Design review of an antibody Fv against a Methylobacterium type III secretion protein

A phenylalanine on a strand, with helix leucines for company, is the landmark of this site on a type III secretion protein from Methylobacterium. Acidic residues and arginines complete the surface. The structures and binding effects described here are all computed, and none has been measured.

The target sequence, possibly a single domain of the protein, is: MPARTSGAGVAYSDGSTIGEALRALLGPEAGLDADGRVRLDFRGDVTLVLECPAGAEVAFLHAAVLRSDAAEHLRSALSWNLFGLPLPGAWLAFDAPERTILLCRTVPRRCDGGQLDTILAEHLGAVATLRERFAAASGEPEAAQPFASESYTFRL

The starting antibody Fv is: VH: QVQLKQSGAELVRPGASVKLSCKASGYTSTSYYINWLKKRPGQGLEWIARILFSIEFLYYNENFKDKATLTAEKSSSNVYMQLSSLTSEDSAVYFCAREFNDDDNPAAIYLGVWGTGTTVTVSS VL: DIVMTQSQKFMSTSGGDRVSITCKTSQNVEGYLAWFQQKPGQSPKLLIYSASKRYTGVSDRFTGSGSGTEFIFTISYAQSEDLADYFCHQTKTSLQTFGAGTKLELK

Predicted starting complex, target first:
Amino acid sequence: MPARTSGAGVAYSDGSTIGEALRALLGPEAGLDADGRVRLDFRGDVTLVLECPAGAEVAFLHAAVLRSDAAEHLRSALSWNLFGLPLPGAWLAFDAPERTILLCRTVPRRCDGGQLDTILAEHLGAVATLRERFAAASGEPEAAQPFASESYTFRL
Amino acid sequence: QVQLKQSGAELVRPGASVKLSCKASGYTSTSYYINWLKKRPGQGLEWIARILFSIEFLYYNENFKDKATLTAEKSSSNVYMQLSSLTSEDSAVYFCAREFNDDDNPAAIYLGVWGTGTTVTVSS
Amino acid sequence: DIVMTQSQKFMSTSGGDRVSITCKTSQNVEGYLAWFQQKPGQSPKLLIYSASKRYTGVSDRFTGSGSGTEFIFTISYAQSEDLADYFCHQTKTSLQTFGAGTKLELK
């Protein structure tokens, strides 16, 4: 449990809303641990981590995309954060202690199991896409093109 | 309405693998679990595993973790269970079943729709 | 593992009588319990879920009761079509478990 008192309904209400969604989606034994976290393991070495920090207005969902601290990979991550990600409202972040690039997003503190299913599905798809991008990028040097590329002309 | 169609009977040799299929029809949502269960004569049903079709979230019975592998194929609405390293102990009828949640307690799940079963016979 | 015990392996009916089948659980499963019917060569059919709720299309001759560790399934007026195996099933835990079944036979 976070450091909130047991009589503070707001803290339990925030965690319980995601906790209720987890139980509805994953079964009656599912839930956040004492630190407000849950780890969900998927095929293909993908782990989604959902975190509900005490006192925060939102929860956070994150997953590893690439274990690397190479400058080229960090540059790509920052570049894709500027309008290039496959999931709106998500971002790439670097977890320095683990030398790992994470895909992160916020999650509403109130959701039902169906909404949580959609959120998880979107994140899994984006992780797969970004892993493919990193795998493809190692042999292609960045071209020095102006920002008038086709990315702005085909988004209608 | 909602139906689960299972693949046909299998006669296999010890040590081989077999892949069983379960095809869902009549659904418009991908947010559902398919469970796999084993039935041997004179024994109760054994629960093997469940998979959430939408995101392939998996739960396995510990006793089947090294025996069974579940996958989903979105394009065909199929769920598969591969059984590996077959022995005579694996001869059984295998069922797939779809979960539903109790509206009054969404954490409570039950198996409402069942496939017709697939008989696997492992010959020596 | 939650062990599901159906102490009566067989029960007999003359038709038209009340039949009750008991399921005991080794741990408290609250109300996370279901009852199934299975006839030879067929798939299981769900009759009762959440201890006492009838599944869609199930006759009101079938009822379930109990909570915690002791559950009863009742057929109010047994008919020839009710001759089958009946199992309990718990879903309180991630590892789902089933009773071994009670076979309802004609006297």
């Amino acid at each position: 449990m976070p450091a909130r008192t047991s009589g503070a309904g707001v803290a339990y209400s925030d965690g319980s809303t995601i906790g209720e969604a987890l139980r509805a989606l994953l079964g009656p034994e599912a839930g956040l641990d004492a630190d407000g976290r849950v780890r969900l393991d998927f095929r293909g070495d993908v782990t989604l981590v959902l975190e509900c920090p005490a006192g925060a207005e939102v929860a956070f969902l994150h997953a590893a995309v690439l274990r690397s601290d190479a400058a080229e990979h960090l540059r790509s991550a920052l570049s894709w954060n500027l309008f290039g990600l496959p999931l709106p409202g998500a971002w790439l972040a670097f977890d320095a202690p683990e030398r790992t690039i994470l895909l992160c997003r916020t999650v509403p503190r109130r959701c039902d199991g169906g909404q949580l299913d959609t959120i998880l599905a979107e994140h899994l798809g984006a992780v797969a896409t970004l892993r493919e991008r990193f795998a493809a990028a190692s042999g292609e040097p960045e071209a020095a093109q102006p920002f008038a590329s086709e990315s702005y002309t085909f988004r209608l | 309405q909602v139906q689960l169609k299972q693949s046909g009977a299998e006669l296999v040799r010890p040590g081989a693998s077999v892949k069983l299929s379960c095809k869902a029809s009549g659904y418009t949502s991908t947010s559902y679990y398919i469970n796999w269960l084993k039935k041997r004569p004179g024994q109760g049903l054994e629960w093997i595993a469940r998979i959430l079709f939408s995101i392939e979230f998996l739960y396995y019975n510990e006793n089947f973790k090294d025996k069974a592998t579940l996958t989903a194929e979105k394009s065909s609405s199929n769920v598969y269970m591969q059984l590996s390293s077959l022995t005579s102990e694996d001869s059984a009828v295998y069922f797939c079943a779809r979960e539903f949640n109790d509206d009054d307690n969404p954490a409570a799940i039950y198996l409402g729709v069942w496939g017709t079963g697939t008989t696997v016979t492992v010959s020596s | 593992d939650i062990v599901m015990t159906q102490s009566q392996k067989f029960m007999s009916t003359s038709g038209g009588d009340r039949v009750s089948i008991t399921c005991k659980t080794s741990q408290n499963v609250e109300g996370y319990l279901a009852w199934f019917q299975q006839k030879p060569g067929q798939s299981p059919k769900l009759l009762i879920y959440s201890a006492s709720k009838r599944y869609t299309g199930v006759s009101d001759r079938f009822t379930g009761s109990g909570s915690g560790t002791e559950f009863i399934f009742t057929i109010s007026y047994a008919q020839s079509e009710d001759l089958a195996d009946y199992f309990c099933h718990q879903t309180k835990t991630s590892l789902q478990t089933f009773g071994a079944g009670t076979k309802l036979e004609l006297k």

HC and LC mark the binder's heavy and light chains, numbered sequentially along each chain. At the start, HC CDR-H2 lies against target Leu25, Leu26 and Phe42, HC Ser31 and Ser54 hydrogen-bond to target Asp117, and LC CDR-L3 meets target Glu29. Each variant is built on the running best, initially this design, and compared with it.

HC S54G, in CDR-H2, is predicted to be strongly deleterious. The serine hydroxyl hydrogen-bonds to target Asp117, and with glycine the complex cannot be modelled reliably. Losing this partner for the carboxylate is a likely cause, though glycine may also loosen the loop.

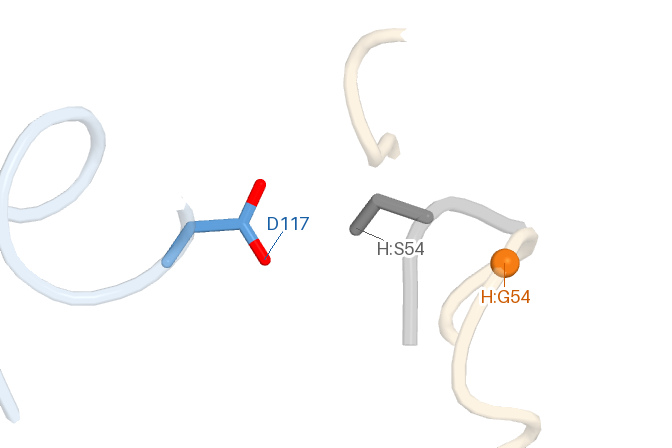
HC S54G beside target Asp117, with the old side chain in gray, the new in orange and target residues in blue. Here and below, any dashes link polar atoms that lie close in one sampled model; the description keeps to bonds found in a majority of the models.

For HC L58F+N101H with LC T93S, the predicted effect is deleterious. HC Phe58 in CDR-H2 rests against target Arg43, which leucine only grazes. However, HC His101 in CDR-H3 lacks the asparagine's hydrogen bond to the target Ala24 backbone, and LC Ser93, a methyl group smaller than threonine, nearly loses touch with target Glu29. The binder shifts, and the losses may outweigh the gain.

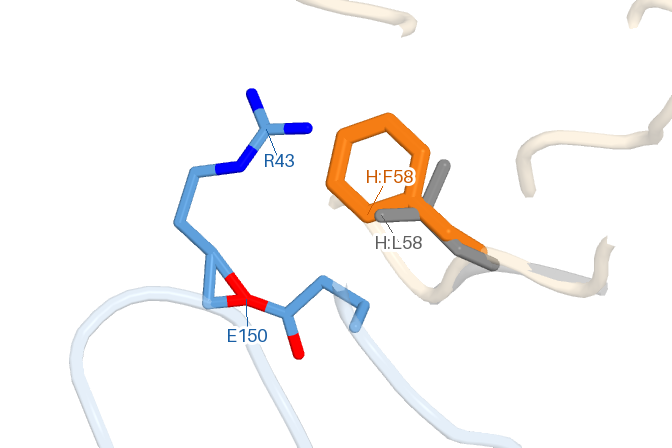
HC L58F near target Arg43 and Glu150, with the old binder superimposed on the new pose.

HC A107T+I109Q with LC S94L is predicted to be neutral. In CDR-H3, HC Thr107 keeps alanine's contact with target Arg23 but not Pro28, while HC Gln109 adds a hydrogen bond to the target Ala24 backbone. LC Leu94 retains its backbone bond to target Glu29, loses the serine's other bond and, like HC Phe57, meets target Phe154 as the pose moves. These exchanges appear to cancel.

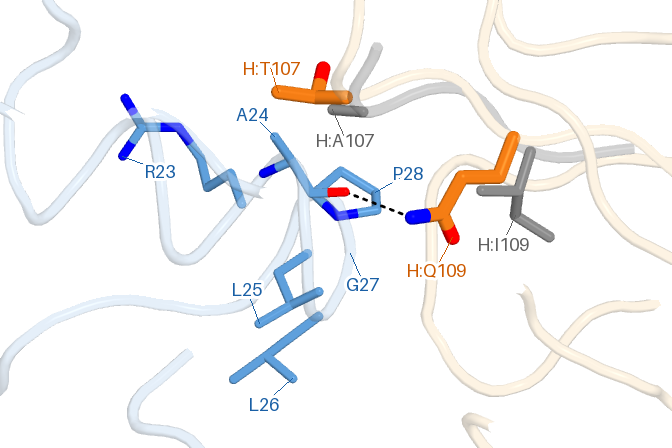
HC A107T+I109Q alongside target Arg23 through Pro28.

Combining HC R50W+F57V with LC S94N is predicted to be strongly deleterious, and no dependable pose results. In the running best, HC Arg50 bonds to the target Leu26 backbone, HC Phe57 covers target Leu26, Leu40 and Phe42, and LC Ser94 bonds to target Glu29. Tryptophan lacks arginine's flexible reach and valine is much smaller than phenylalanine, but this variant cannot apportion the blame.

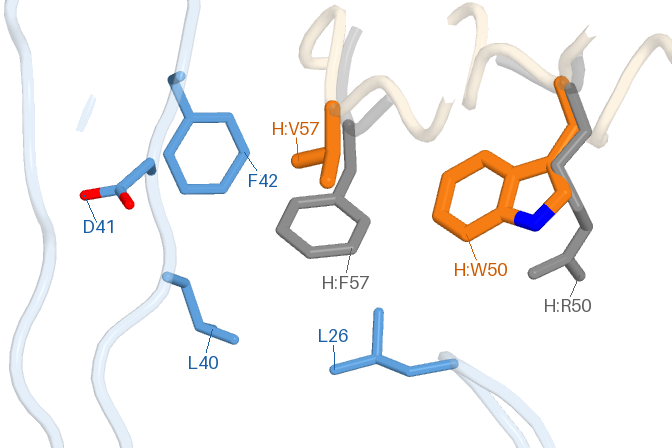
HC R50W+F57V near target Leu26, Leu40 and Phe42, with the variant superimposed on the earlier pose.

HC L58A+Y59W with LC K92R is predicted to be deleterious. HC Tyr59 in CDR-H2 lies against target Leu26 and bonds to its backbone, whereas tryptophan, larger and without the hydroxyl, finds no lasting contact. HC Ala58 gives up a faint touch on target Arg43, and LC position 92 in CDR-L3 still only brushes target Pro28 and Glu29. The tyrosine is the most plausible loss.

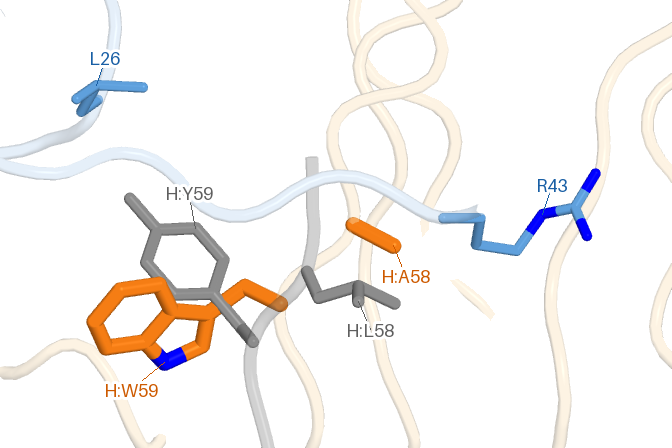
HC L58A+Y59W beside target Leu26 and Arg43.

A strongly deleterious effect is predicted for HC Y33F+I55W+N101L, which yields no trustworthy complex. The mutations remove the groups through which HC Tyr33 in CDR-H1 and HC Asn101 bond to the backbone of target Leu25 and Ala24. They also put an indole where HC Ile55 of CDR-H2 nestles among target Phe42, Leu120, Ala121 and Leu124. Crowding of that pocket is a reasonable but untested explanation.

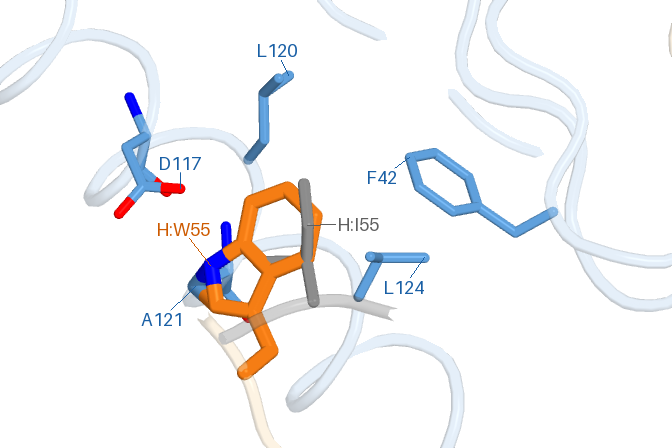
HC I55W among target Phe42, Asp117, Leu120, Ala121 and Leu124.

HC S31N+I55N with LC S94L comes out as neutral in the prediction. HC Asn31 in CDR-H1 loses the bond to target Asp117, polar HC Asn55 keeps only Ala121 of the target pocket, and LC Leu94 leaves target Glu29. Rearrangement seems to compensate: HC Tyr33 switches from target Leu25 to Asp117, HC Arg50 moves from the target Leu26 backbone to that of Leu25, and HC Phe57 reaches target Leu120.

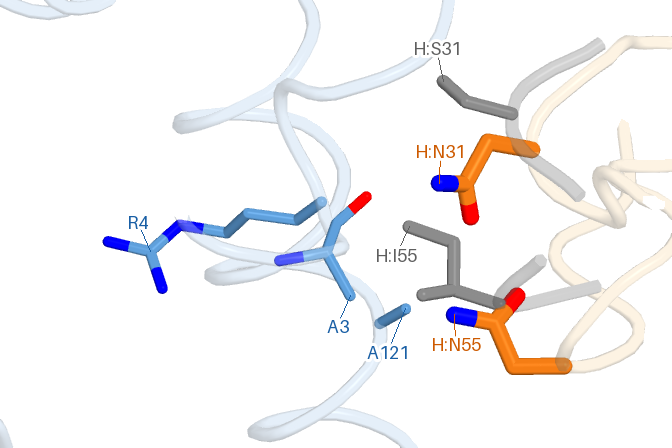
HC S31N+I55N with target Ala3, Arg4 and Ala121, the old binder superimposed on the new pose.

LC S94N on its own is predicted to be strongly beneficial, and this variant becomes the running best. Asparagine keeps the bond from its own backbone to target Glu29 and, in an adjusted pose, also bonds to the glutamate's backbone and lies against the residue. The longer amide probably fits this loop more closely than a hydroxyl. That points to the HC mutations as the trouble in the earlier combination containing LC S94N.

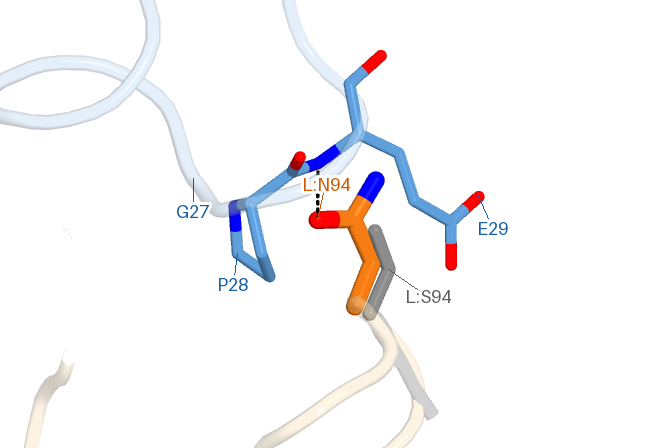
LC S94N against target Gly27, Pro28 and Glu29, with the old binder superimposed on the new pose.

With HC F57I, the prediction is deleterious. Isoleucine touches target Leu26 and Phe42 just as phenylalanine does, and LC Asn94 even gains a bond to target Glu29 as the pose shifts. The contacts do not explain the decline, though a flat ring may cover this hydrophobic patch better than a branched chain.

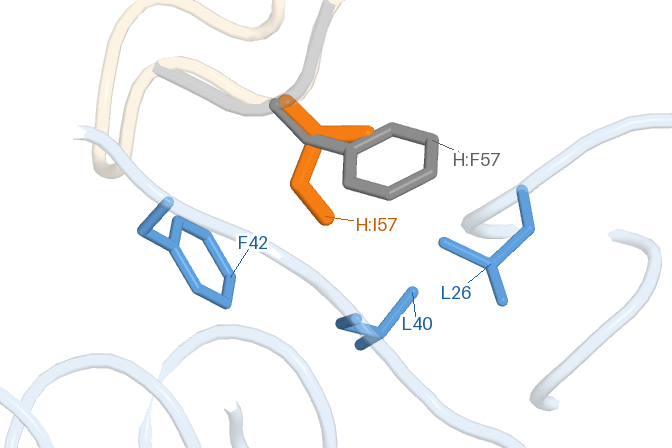
HC F57I facing target Leu26, Leu40 and Phe42.

HC S29P+Y33L+L52V is predicted to be beneficial, and all three mutations join the running best. HC position 29 in CDR-H1 has no stable target contact before or after. HC Leu33 and Val52, the latter in CDR-H2, both stay against target Leu25, although the tyrosine's hydrogen bond is gone. The binder resettles, with HC Arg50 bonding to the backbone of target Ala24 and Leu25 instead of Leu26, and HC Ile109 reaching target Ala24. Smaller side chains may allow this seating, but no single mutation can be credited.

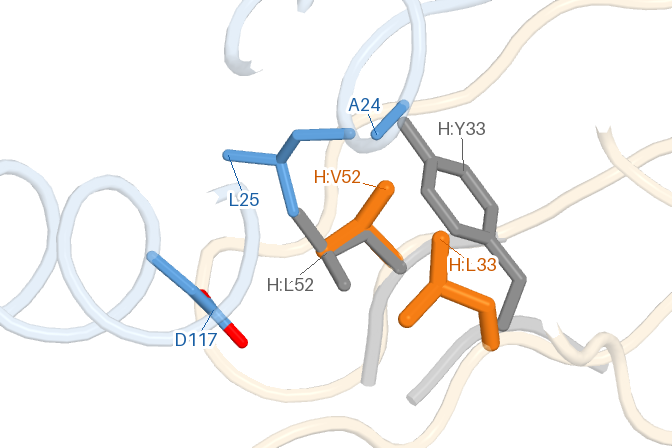
HC Y33L+L52V near target Ala24, Leu25 and Asp117, with the old binder superimposed on the new pose.

HC E99Q, in CDR-H3, is predicted to be neutral and is not kept. Either side chain only skims target Ala24, and HC Arg50 trades its bond to that residue's backbone for one to target Leu26. The charge at HC position 99 seems to matter little.

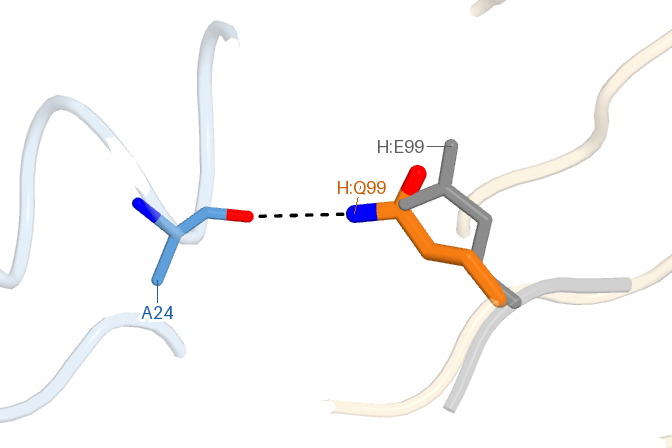
HC E99Q next to target Ala24.

The predicted effect of HC L33M+F57Y+P106I is neutral. HC Tyr57 preserves the ring contacts and adds target Leu40. HC Ile106 in CDR-H3 presses on target Glu20, Ala24 and Asp112, where proline makes only glancing contact, and the backbone of framework HC Leu70 bonds to target Arg43. HC Met33, however, loosens the hold on target Leu25, perhaps offsetting those additions.

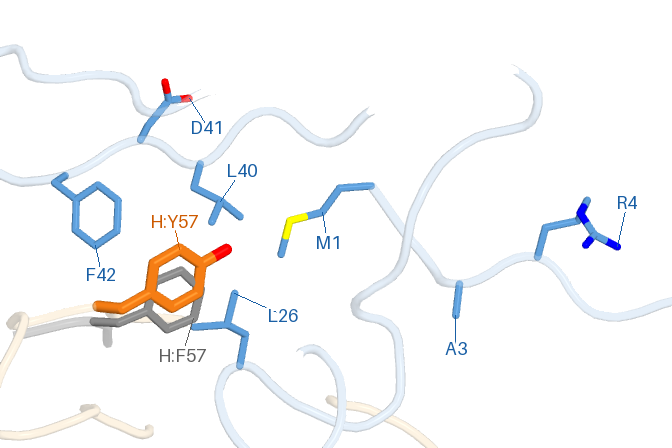
HC F57Y near target Leu26, Leu40, Phe42 and Arg4.

HC R50I, in CDR-H2, is predicted to be strongly deleterious. Arginine donates hydrogen bonds to the backbone of target Ala24 and Leu25, which an isoleucine side chain cannot do, and no credible pose remains. Together with the variant carrying HC R50W, this suggests that a long, flexible donor is needed at this end of the target helix.

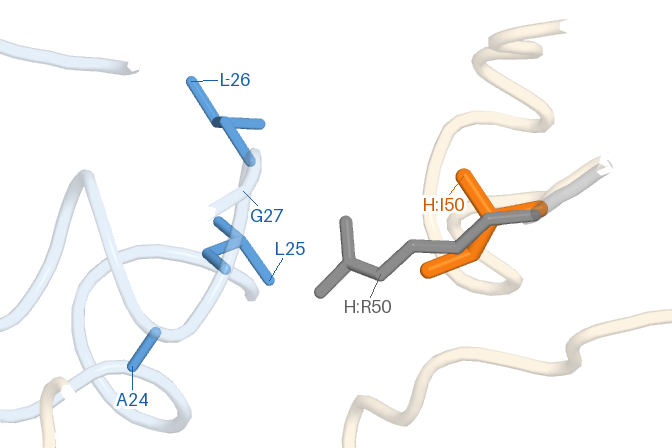
HC R50I by target Ala24 through Gly27, with the variant superimposed on the earlier pose.

For HC N101Y with LC K92R+N94Y, the prediction is strongly deleterious, with no reliable placement of the binder. HC Asn101 and LC Lys92 have only slight contacts in the running best, with target Ala24 and Pro28 respectively. LC Asn94 is closely engaged with target Glu29, so a bulky ring there is the leading suspect, though the other mutations may contribute.

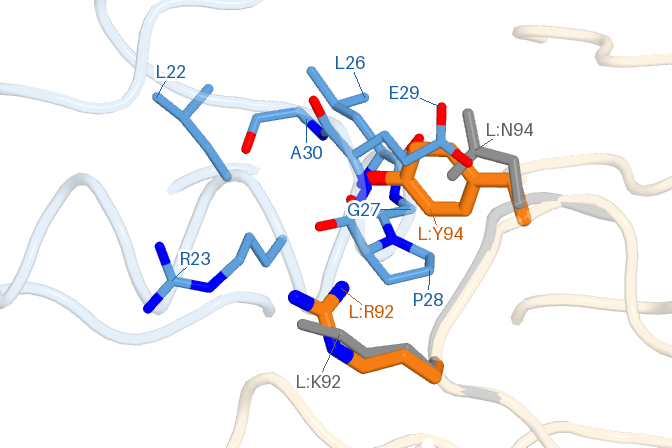
LC K92R+N94Y near target Arg23, Pro28 and Glu29, with the variant superimposed on the earlier pose.

HC F57W with LC K92E+T93G is predicted to be strongly deleterious. HC Trp57 covers target Leu26, Leu40 and Phe42 and bonds to the Leu26 backbone, but LC Glu92 drifts from target Pro28 toward Arg4 and LC Gly93 loses contact. In the shifted pose, HC Leu33 leaves target Leu25, HC Ala107 leaves target Arg23, and LC Asn94 loses a backbone bond to target Glu29. The larger ring, an acid near Glu29 or a looser CDR-L3 could each be responsible.

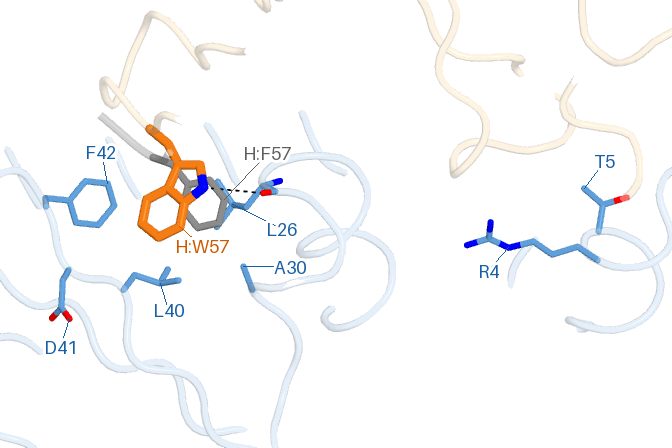
HC F57W near target Leu26, Leu40, Phe42 and Arg4.

The best design overall carries HC S29P+Y33L+L52V and LC S94N. It has a confidently modelled interface and is predicted to bind far better than the start.

Its sequence is: VH: QVQLKQSGAELVRPGASVKLSCKASGYTPTSYLINWLKKRPGQGLEWIARIVFSIEFLYYNENFKDKATLTAEKSSSNVYMQLSSLTSEDSAVYFCAREFNDDDNPAAIYLGVWGTGTTVTVSS VL: DIVMTQSQKFMSTSGGDRVSITCKTSQNVEGYLAWFQQKPGQSPKLLIYSASKRYTGVSDRFTGSGSGTEFIFTISYAQSEDLADYFCHQTKTNLQTFGAGTKLELK

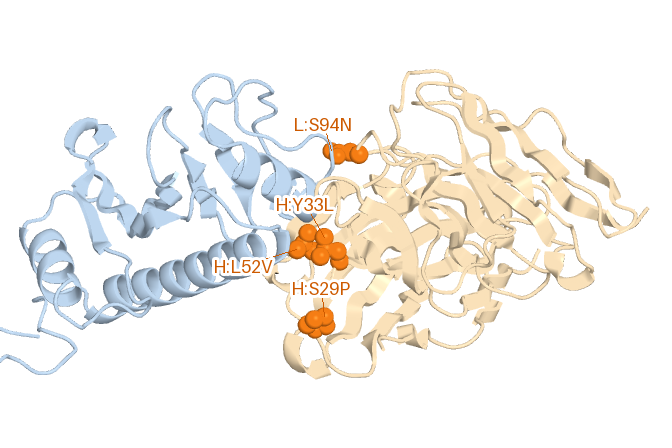
The final complex, with the target in pale blue, the binder in pale orange and side chains that differ from the start as orange spheres.

For this target, the predictions favor polar anchors around a hydrophobic center. The clearest preferences are arginine at HC 50 for the backbone around target Ala24 and Leu25, serine at HC 54 for target Asp117, and asparagine at LC 94 for target Glu29. They also favor a six-membered aromatic ring at HC 57 over target Leu26 and Phe42. With evidence only from combined mutations, they lean toward compact aliphatic residues at HC 33 and 52 against target Leu25, and tyrosine at HC 59. HC Ile55 fills the pocket beside target Phe42, though a rearranged pose manages without it. The predictions argue against removing the anchors' hydrogen-bonding groups or replacing the HC 57 ring with a branched chain. Enlarging interface residues to tryptophan also calls for caution, since every combination that does so fares worse.